# A nanobody at the surface of a Chloroflexota protein tyrosine phosphatase

The starting design was a 121-residue nanobody that sat across several loops of its target, a protein tyrosine phosphatase from Chloroflexota. Every structure and outcome described here was computed, and none was measured.

Target sequence: MIRVLFVCLGNICRSPMAEAVFQHLVNEAGLSDQIVVDSAGTGGWHIGERAHSGTLRELAKHNIPYDGRARQLARADFENFDYILTMDYDNLETVQSRQPKDTQPVIKPFLEYANGVVDKEVPDPYYTGGFDYVYKLIENASHGLLKAIREEHGL

Starting nanobody, numbered sequentially and not by an antibody scheme: EVQLVESGGGTVQPGGSLRLSCEVSGTFFIIMFGGWDRQAPGKQRELVATISDDGSTKYADSVKGRFAISRDKDKNTVYLEMNNLKPEDTAVYYCDVAYLLASGRDLKGSWGQGTQVTVSS

Predicted starting complex, target first:
């Protein structure tokens, strides 16, 4: 069982979209029994909230459901997940600062799995919008991530 | 970057009150969200209260009606008024903020080191 966690600041815009899109690809590949997908935020300001309406609207354009609720990254996540993938470098720095010494998940920026894009970070659409652009980046990286997991784990 | 300094923790009797303060300092920033989390011994960190830029507030059910979050925009300070304290409120309380730098693009988060609140009979 391969466990993948997407992390952004608030867990209402970027990481819920990544969770939903990647879960969709996992389902389409017939791998839902072998890959677990989740998301969390480095901050707790939105705990219990549904995803941002912009995220839900963008996912709906692509017929991808999402009914998750925001949660904060917990220390147990470092023991429970094989991949902890961050939306931006501030997320990465925060996740690394909270990592217990005896845990070894793969922690890296999500867009390292993207192909053919110059962006290194998924922009935060909370104030600026651009959920469609965020979706494009996430979809691209999700394909690369799935390919990498399948190759590394013989799936 | 910003710095957070928490204060106001301490030991009180059940039914007592405390006021926690979180002073945020730095150059050219705007606080968009403020909040307080807590972690009791052996438990997961949990949300206590949040306040948004527009003044909207949220509370955990366990503290609703007893705690009040507020902020002073001029002092860049987030407060937590804690009334009718109970032994189960004993925890380390952490201030957190989401803020924008002068660039206006990058919403960033910062957390304090925590302040101990102990409610003992």
């Amino acid at each position: 069982m391969i466990r993948v966690l997407f992390v952004c600041l608030g867990n209402i815009c970027r990481s819920p979209m990544a969770e939903a899109v990647f879960q969709h690809l996992v389902n389409e590949a017939g791998l839902s029994d072998q890959i677990v997908v989740d998301s969390a935020g480095t901050g707790g300001w939105h705990i219990g909230e549904r995803a941002h309406s912009g995220t839900l609207r963008e996912l709906a354009k692509h017929n991808i459901p999402y009914d998750g609720r925001a949660r904060q990254l917990a220390r147990a996540d470092f023991e429970n997940f094989d991949y902890i993938l961050t939306m931006d470098y501030d997320n990465l720095e925060t996740v690394q600062s909270r990592q217990p010494k005896d845990t070894q998940p793969v922690i890296k920026p999500f867009l390292e799995y993207a192909n053919g894009v110059v962006d290194k970070e998924v922009p935060d659409p909370y104030y600026t919008g651009g959920f469609d652009y965020v979706y494009k980046l996430i979809e691209n990286a999700s394909h690369g991530l799935l390919k990498a997991i399948r190759e590394e784990h013989g799936l | 970057e910003v710095q957070l300094v928490e204060s106001g923790g301490g030991t009180v009797q059940p039914g007592g009150s405390l006021r926690l303060s979180c002073e945020v300092s730095g150059t050219f920033f705007i606080i968009m969200f403020g909040g307080w989390d807590r972690q009791a011994p052996g438990k997961q960190r949990e949300l206590v209260a949040t306040i948004s830029d527009d003044g909207s507030t949220k509370y955990a059910d366990s503290v609703k009606g007893r705690f009040a979050i507020s902020r002073d925009k001029d002092k860049n300070t987030v407060y937590l008024e804690m009334n009718n304290l109970k032994p189960e409120d004993t925890a380390v309380y952490y201030c957190d903020v989401a803020y924008l730098l002068a660039s206006g693009r990058d919403l960033k988060g910062s957390w304090g080191q925590g302040t101990q609140v102990t409610v003992s009979s």

The binder's Phe33 (CDR1), Thr50 (CDR2), Asp96 and Ala98 (both CDR3) gathered around the target's Trp45. Its Met32, Leu100 and Leu107 lay against the target's Tyr127, while its Lys58 and Lys108 formed salt bridges with the target's Glu49 and Asp90, respectively. Framework residues Leu47 and Trp111 added further packing.

Each mutant was compared with the parent, meaning the best design up to that point. All edits were made in the binder.

## The CDR3 edge and CDR1

With p.Asp106Asn in CDR3, the mutant came out far ahead in the prediction. Asp106 had made no lasting contact. Asn106 hydrogen-bonded to the target's Asp88 and Asp124 backbone and nestled against Pro123 and Asp124. The binder's Leu107 and Gly109 also gained backbone hydrogen bonds, to the target's Asp124 and Asp90, respectively. Replacing a negative charge with a hydrogen-bond donor probably let the loop settle onto this acidic patch. This mutant became the parent.

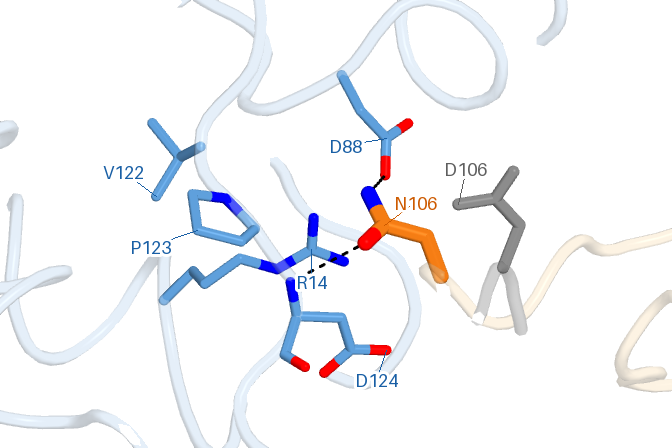
Close-up of p.Asp106Asn, with the old side chain in gray, the new one in orange and target residues, including Asp88, Pro123 and Asp124, in blue. The close-ups each come from a single predicted structure, whose polar contacts are dashed; the text goes by what most predictions agree on, which may be fewer bonds.

The CDR1 edit p.Ile30Arg was predicted to impair binding severely. Neither side chain held a steady contact, yet the newly gained hydrogen bonds from CDR3 to the target's Asp88, Asp124 and Asp90 disappeared. The local contacts did not explain this distant effect.

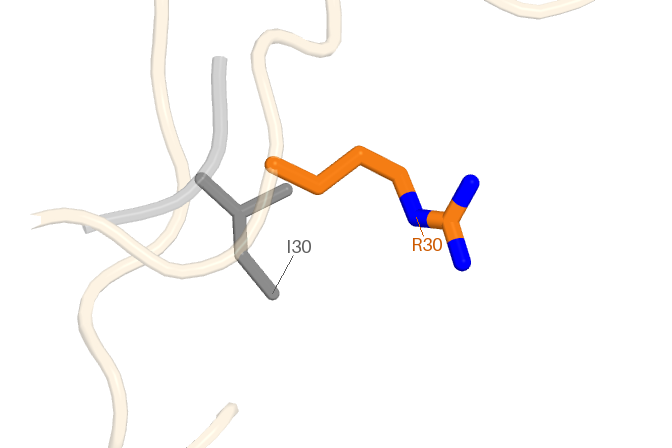
Close-up of p.Ile30Arg, with no target residue near enough to be drawn.

## Around the target's Trp45

Combining p.Phe33Ile, p.Gly35Leu, p.Lys58Ser and p.Arg105Gln put the mutant far behind in the prediction, with no reliable placement on the target. In the parent, Phe33 had rested on the target's Trp45, His46 and Tyr126, and Lys58 had bonded to its Glu49 and Trp45 backbone. The binder's Gly35 and Arg105 had been marginal contacts. No single edit could be blamed.

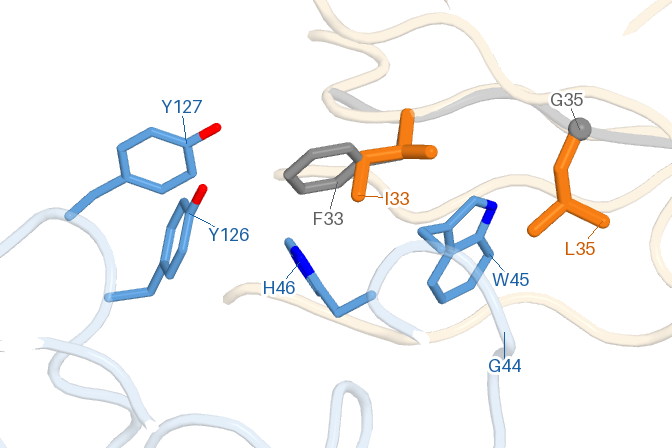
The edits p.Phe33Ile and p.Gly35Leu, laid onto the parent's pose near the target's Trp45, His46 and Tyr126.

The modelled interface deteriorated sharply under p.Phe33Val, p.Asp96Glu, p.Lys108Glu and p.Gly109Tyr, and the pose became uncertain. The binder's Phe33 and Asp96 had both met the target's Trp45, while Lys108 and Gly109 had met its Asp90. A glutamate facing that aspartate may have been repelled, but the edits were not separated.

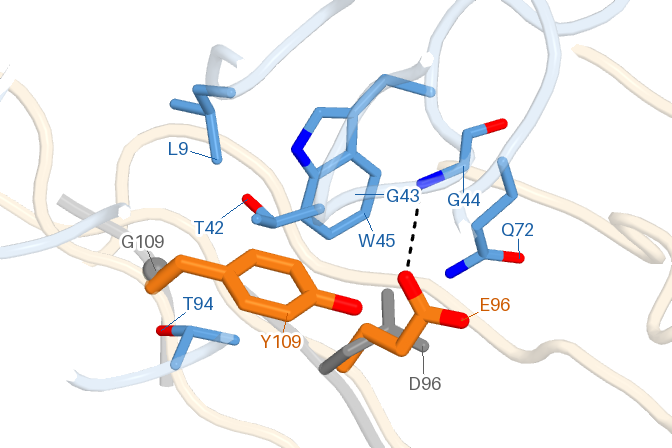
Close-up of p.Gly109Tyr and p.Asp96Glu near the target's Leu9, Thr42, Trp45 and Thr94.

On its own, p.Gly109Lys came out behind in the prediction. Lysine kept glycine's backbone bond to the target's Asp90 and added packing against Leu9, Thr42 and Trp45. However, both it and the binder's Arg45 now lay near the target's positively charged Arg98. New hydrogen bonds formed elsewhere, but those from the binder's Asp96 and Leu107 were lost, suggesting that making room for a side chain had shifted the loop.

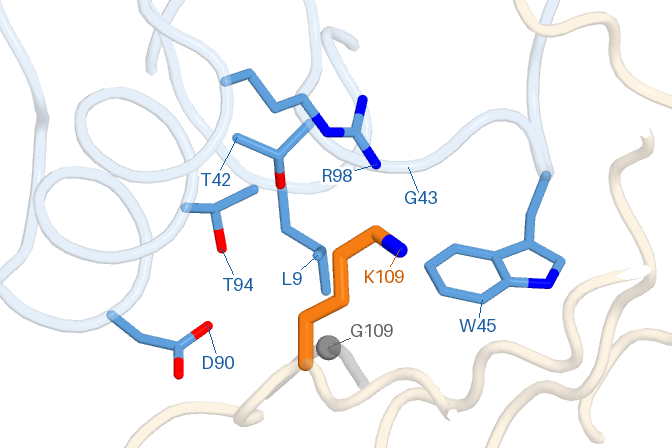
Close-up of p.Gly109Lys among the target's Leu9, Thr42, Trp45, Asp90 and Arg98.

Adding a hydroxyl through p.Phe33Tyr was predicted to impair binding. Tyrosine still leaned on the target's Trp45 and His46 and formed hydrogen bonds with His46 and Tyr126, but it gave up phenylalanine's packing against Tyr126. The bonds may not have repaid the cost of burying a polar group.

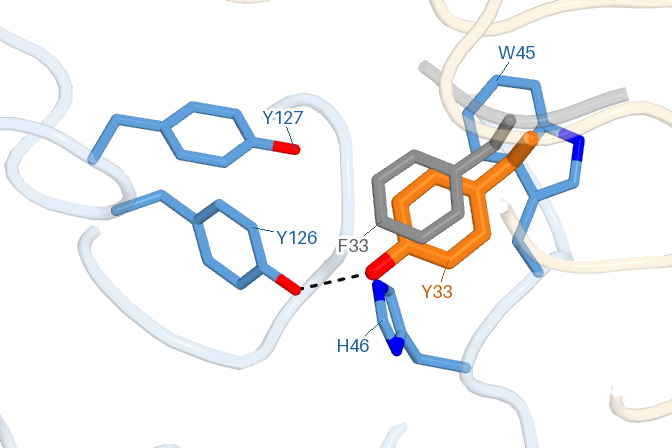
Close-up of p.Phe33Tyr beside the target's Trp45, His46 and Tyr126.

## Along CDR3

The modelled interface deteriorated with p.Lys108Asn. Asparagine touched the target's Asp90, just as lysine had in the parent, so the contacts offered little explanation. Losing a positive charge beside an acidic surface was a plausible cause.

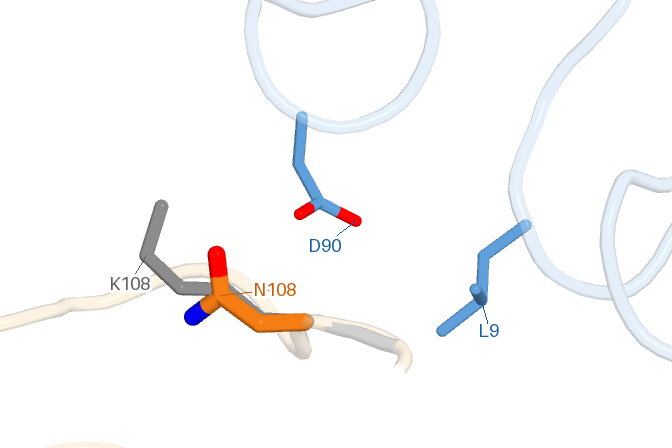
Close-up of p.Lys108Asn near the target's Leu9 and Asp90.

Next, p.Leu107Val fell far behind in the prediction and yielded no dependable pose. Leu107 had fitted against the target's Leu9, Tyr126 and Tyr127 while its backbone bonded to Asp124. Valine, shorter and branched closer to the backbone, probably could not fill that hydrophobic space.

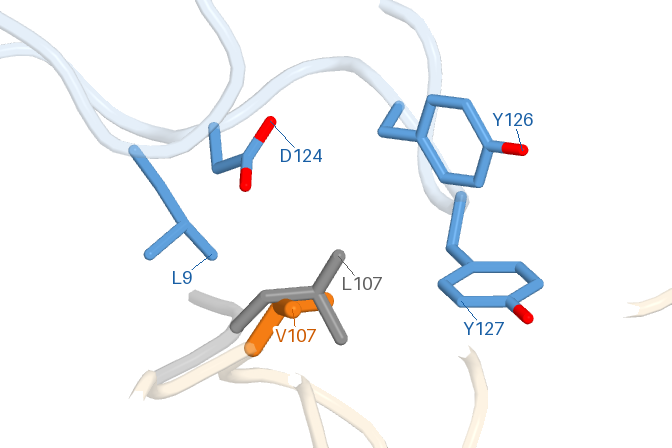
Close-up of p.Leu107Val with the target's Leu9, Asp124, Tyr126 and Tyr127.

The edit p.Asp96Phe was predicted to impair binding. Phenylalanine still lay against the target's Trp45 but could not replace aspartate's hydrogen bond to it. The binder's Thr50 lost contact with that tryptophan, its Phe33 left the target's His46, and its Arg45 approached the target's Arg98. A small hydrogen-bond acceptor seemed to suit this spot better than a ring.

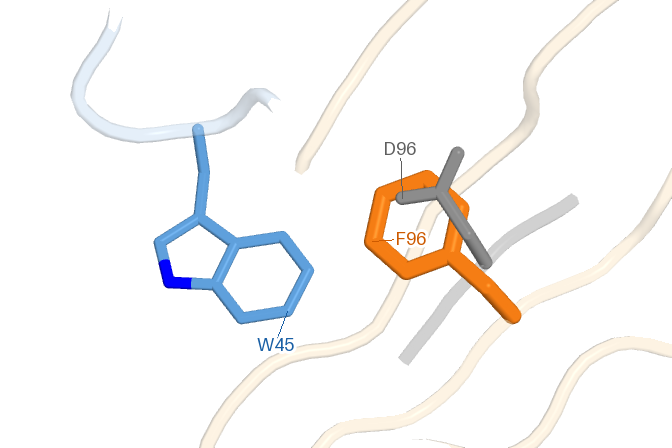
Close-up of p.Asp96Phe against the target's Trp45.

With p.Ala98Pro, the modelled interface deteriorated badly, leaving the binder's position unresolved. Alanine's methyl group had sat against the target's Trp45. Proline restricts the backbone and removes its amide hydrogen, which may have distorted the base of CDR3.

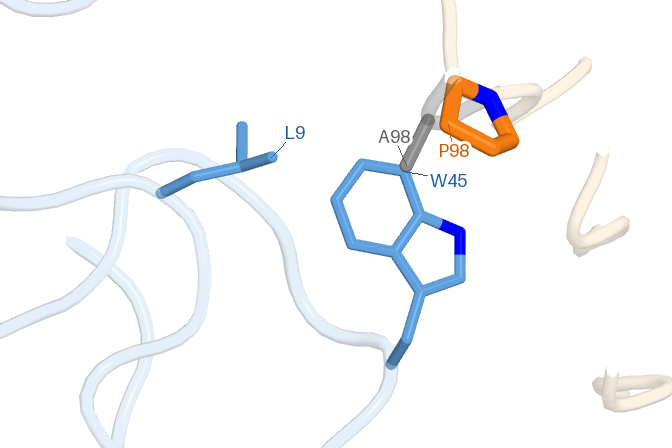
The edit p.Ala98Pro, laid onto the parent's pose near the target's Leu9 and Trp45.

## CDR1 and CDR3 beside the target's tyrosine loop

Together, p.Ile30Arg, p.Met32Ala, p.Gly34Met and p.Leu101Pro were predicted to improve binding. The binder's Arg30 now reached the target's Tyr127, and Ala32 kept the contact methionine had made there. Met34, like the glycine before it, only grazed the target's Trp45, and position 101 still had no steady partner. Since p.Ile30Arg alone had fared so poorly, its effect apparently depended on its neighbors, though no single edit could be credited. All four were carried into the new parent.

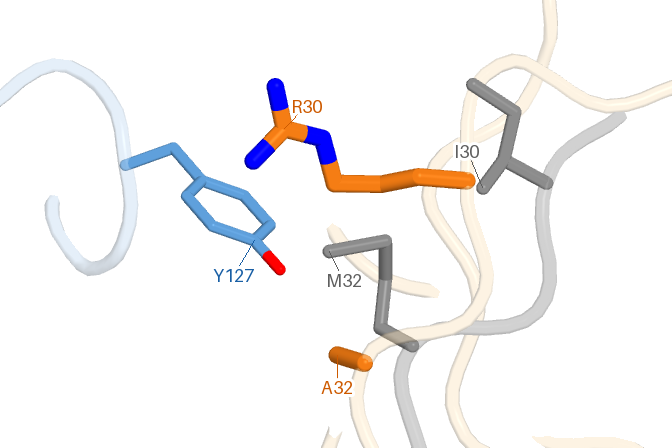
Close-up of p.Met32Ala and p.Ile30Arg beside the target's Tyr127.

Lengthening an amide with p.Asn106Gln left the mutant behind in the prediction. Glutamine kept the contacts with the target's Pro123 and Asp124 but lost the hydrogen bond to Asp88. The backbone bonds from the binder's Leu107 and Gly109 also vanished, as did Ala32's contact with the target's Tyr127. The extra methylene probably carried the amide out of position.

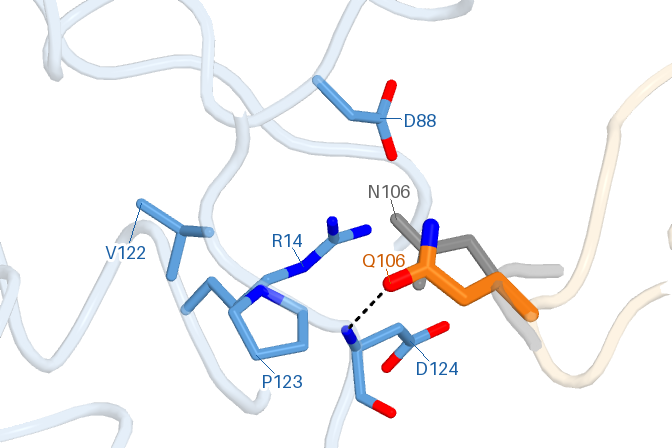
Close-up of p.Asn106Gln near the target's Asp88, Pro123 and Asp124.

The modelled interface improved when p.Phe33Ile was made alone. Isoleucine retained the target's Trp45 but gave up phenylalanine's contacts with His46 and Tyr126, and the binder's Leu47 parted from the target's Ile47. These losses did not explain the gain, although a compact hydrophobic residue may have fitted the remodelled CDR1 better. This mutant became the parent.

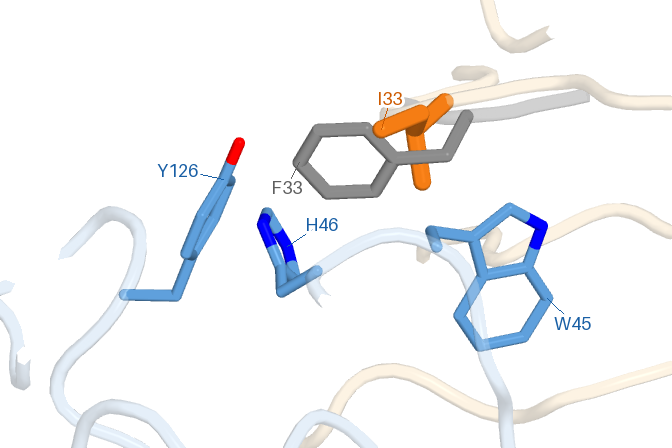
Close-up of p.Phe33Ile with the target's Trp45, His46 and Tyr126.

A mutant carrying p.Ala98Gly, p.Leu100Tyr, p.Leu107Ala and p.Lys108Leu came out far behind in the prediction and could not be placed with confidence. The edits trimmed side chains that had met the target's Trp45, Tyr126 and Tyr127, enlarged one that had skimmed Tyr127, and removed the charge beside its Asp90. The result echoed the single edits at binder positions 107 and 108 without isolating a cause.

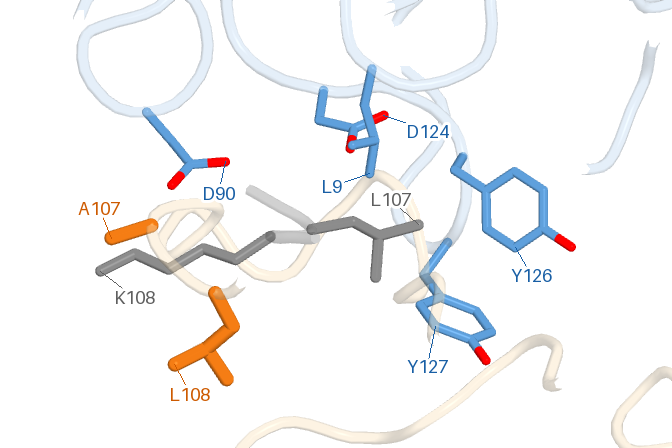
The edits p.Leu107Ala and p.Lys108Leu, laid onto the parent's pose near the target's Leu9, Asp90, Tyr126 and Tyr127.

The set p.Ile33Phe, p.Met34Gly, p.Arg105Leu and p.Asn106Thr was predicted to impair binding. The binder's Phe33 regained its broader contacts, Gly34 stayed marginal, Leu105 met the target's Thr128, and Lys108 recovered its salt bridge. But Thr106 merely brushed the target's Asp124, without asparagine's hydrogen bonds, and the binder's Arg30, Ala32 and Asp53 all lost the target's Tyr127. Those losses plausibly outweighed the gains, though the edits' shares were unknown.

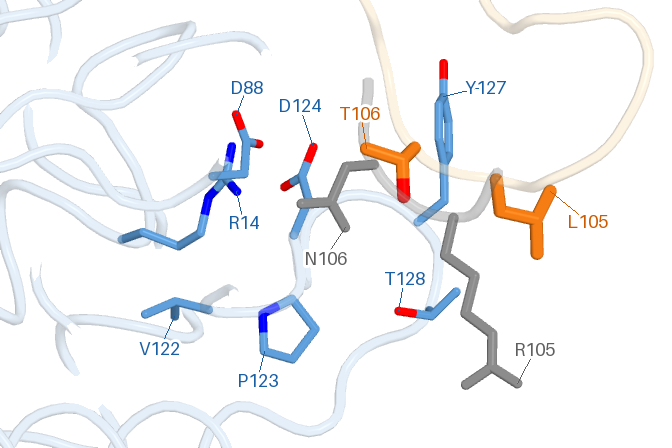
Close-up of p.Asn106Thr and p.Arg105Leu near the target's Asp88, Asp124 and Thr128.

## Facing the target's Leu9 and Tyr127

Under p.Gly109Ile, the modelled interface deteriorated greatly and no trustworthy pose emerged. Glycine had lain lightly against the target's Leu9, Trp45 and Asp90. As with lysine, the spot seemed short of room for a large side chain, or perhaps needed glycine's flexibility.

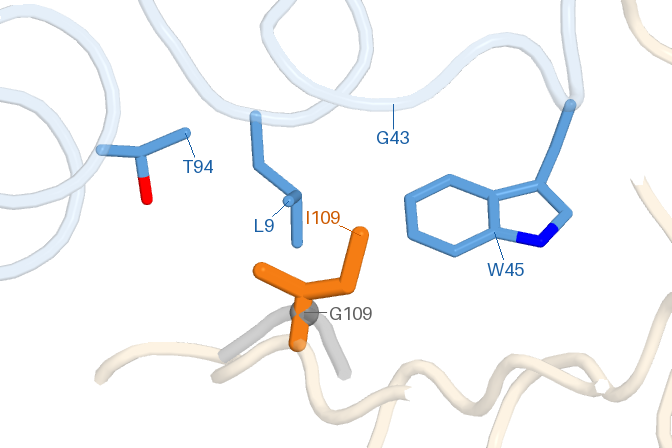
Close-up of p.Gly109Ile near the target's Leu9, Gly43, Trp45 and Thr94.

In CDR2, p.Asp53Glu came out about level in the prediction. Either carboxylate hydrogen-bonded to the target's Tyr127, suggesting some tolerance for length. The parent was kept.

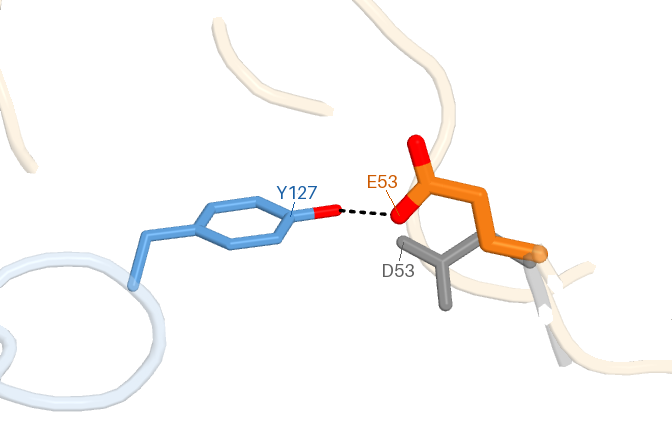
Close-up of p.Asp53Glu beside the target's Tyr127.

## The whole interface

The best design overall carried p.Ile30Arg, p.Met32Ala, p.Phe33Ile, p.Gly34Met, p.Leu101Pro and p.Asp106Asn. It came out far ahead of the start in the prediction, with a confidently modelled interface.

Final sequence: EVQLVESGGGTVQPGGSLRLSCEVSGTFFRIAIMGWDRQAPGKQRELVATISDDGSTKYADSVKGRFAISRDKDKNTVYLEMNNLKPEDTAVYYCDVAYLPASGRNLKGSWGQGTQVTVSS

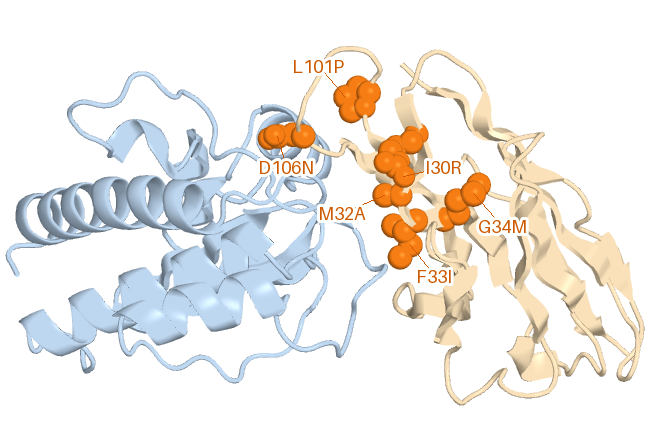
The final complex, with the target in pale blue, the binder in pale orange and side chains that differ from the start as orange spheres.

The predictions favored a close fit around the target's Trp45, with a compact hydrophobic residue at binder position 33, a small acceptor at 96 and alanine at 98. Along the target's acidic patch and tyrosine loop, they favored a short neutral amide at binder position 106, leucine at 107, lysine at 108 and glycine at 109. The target's Tyr127 accepted either acid at binder position 53, along with Arg30 and Ala32 in the jointly edited CDR1. The binder's Lys58 supplied a positive partner for the target's Glu49, though it was never tested alone.

The predictions disfavored an acid or a longer amide at binder position 106, a shorter side chain at 107, loss of the charge at 108, bulk at 96 or 109, proline at 98 and tyrosine at 33. Extra contacts did not reliably help, and the better modelled designs preserved the fit of CDR3 against the target's Asp88, Asp124 and Trp45.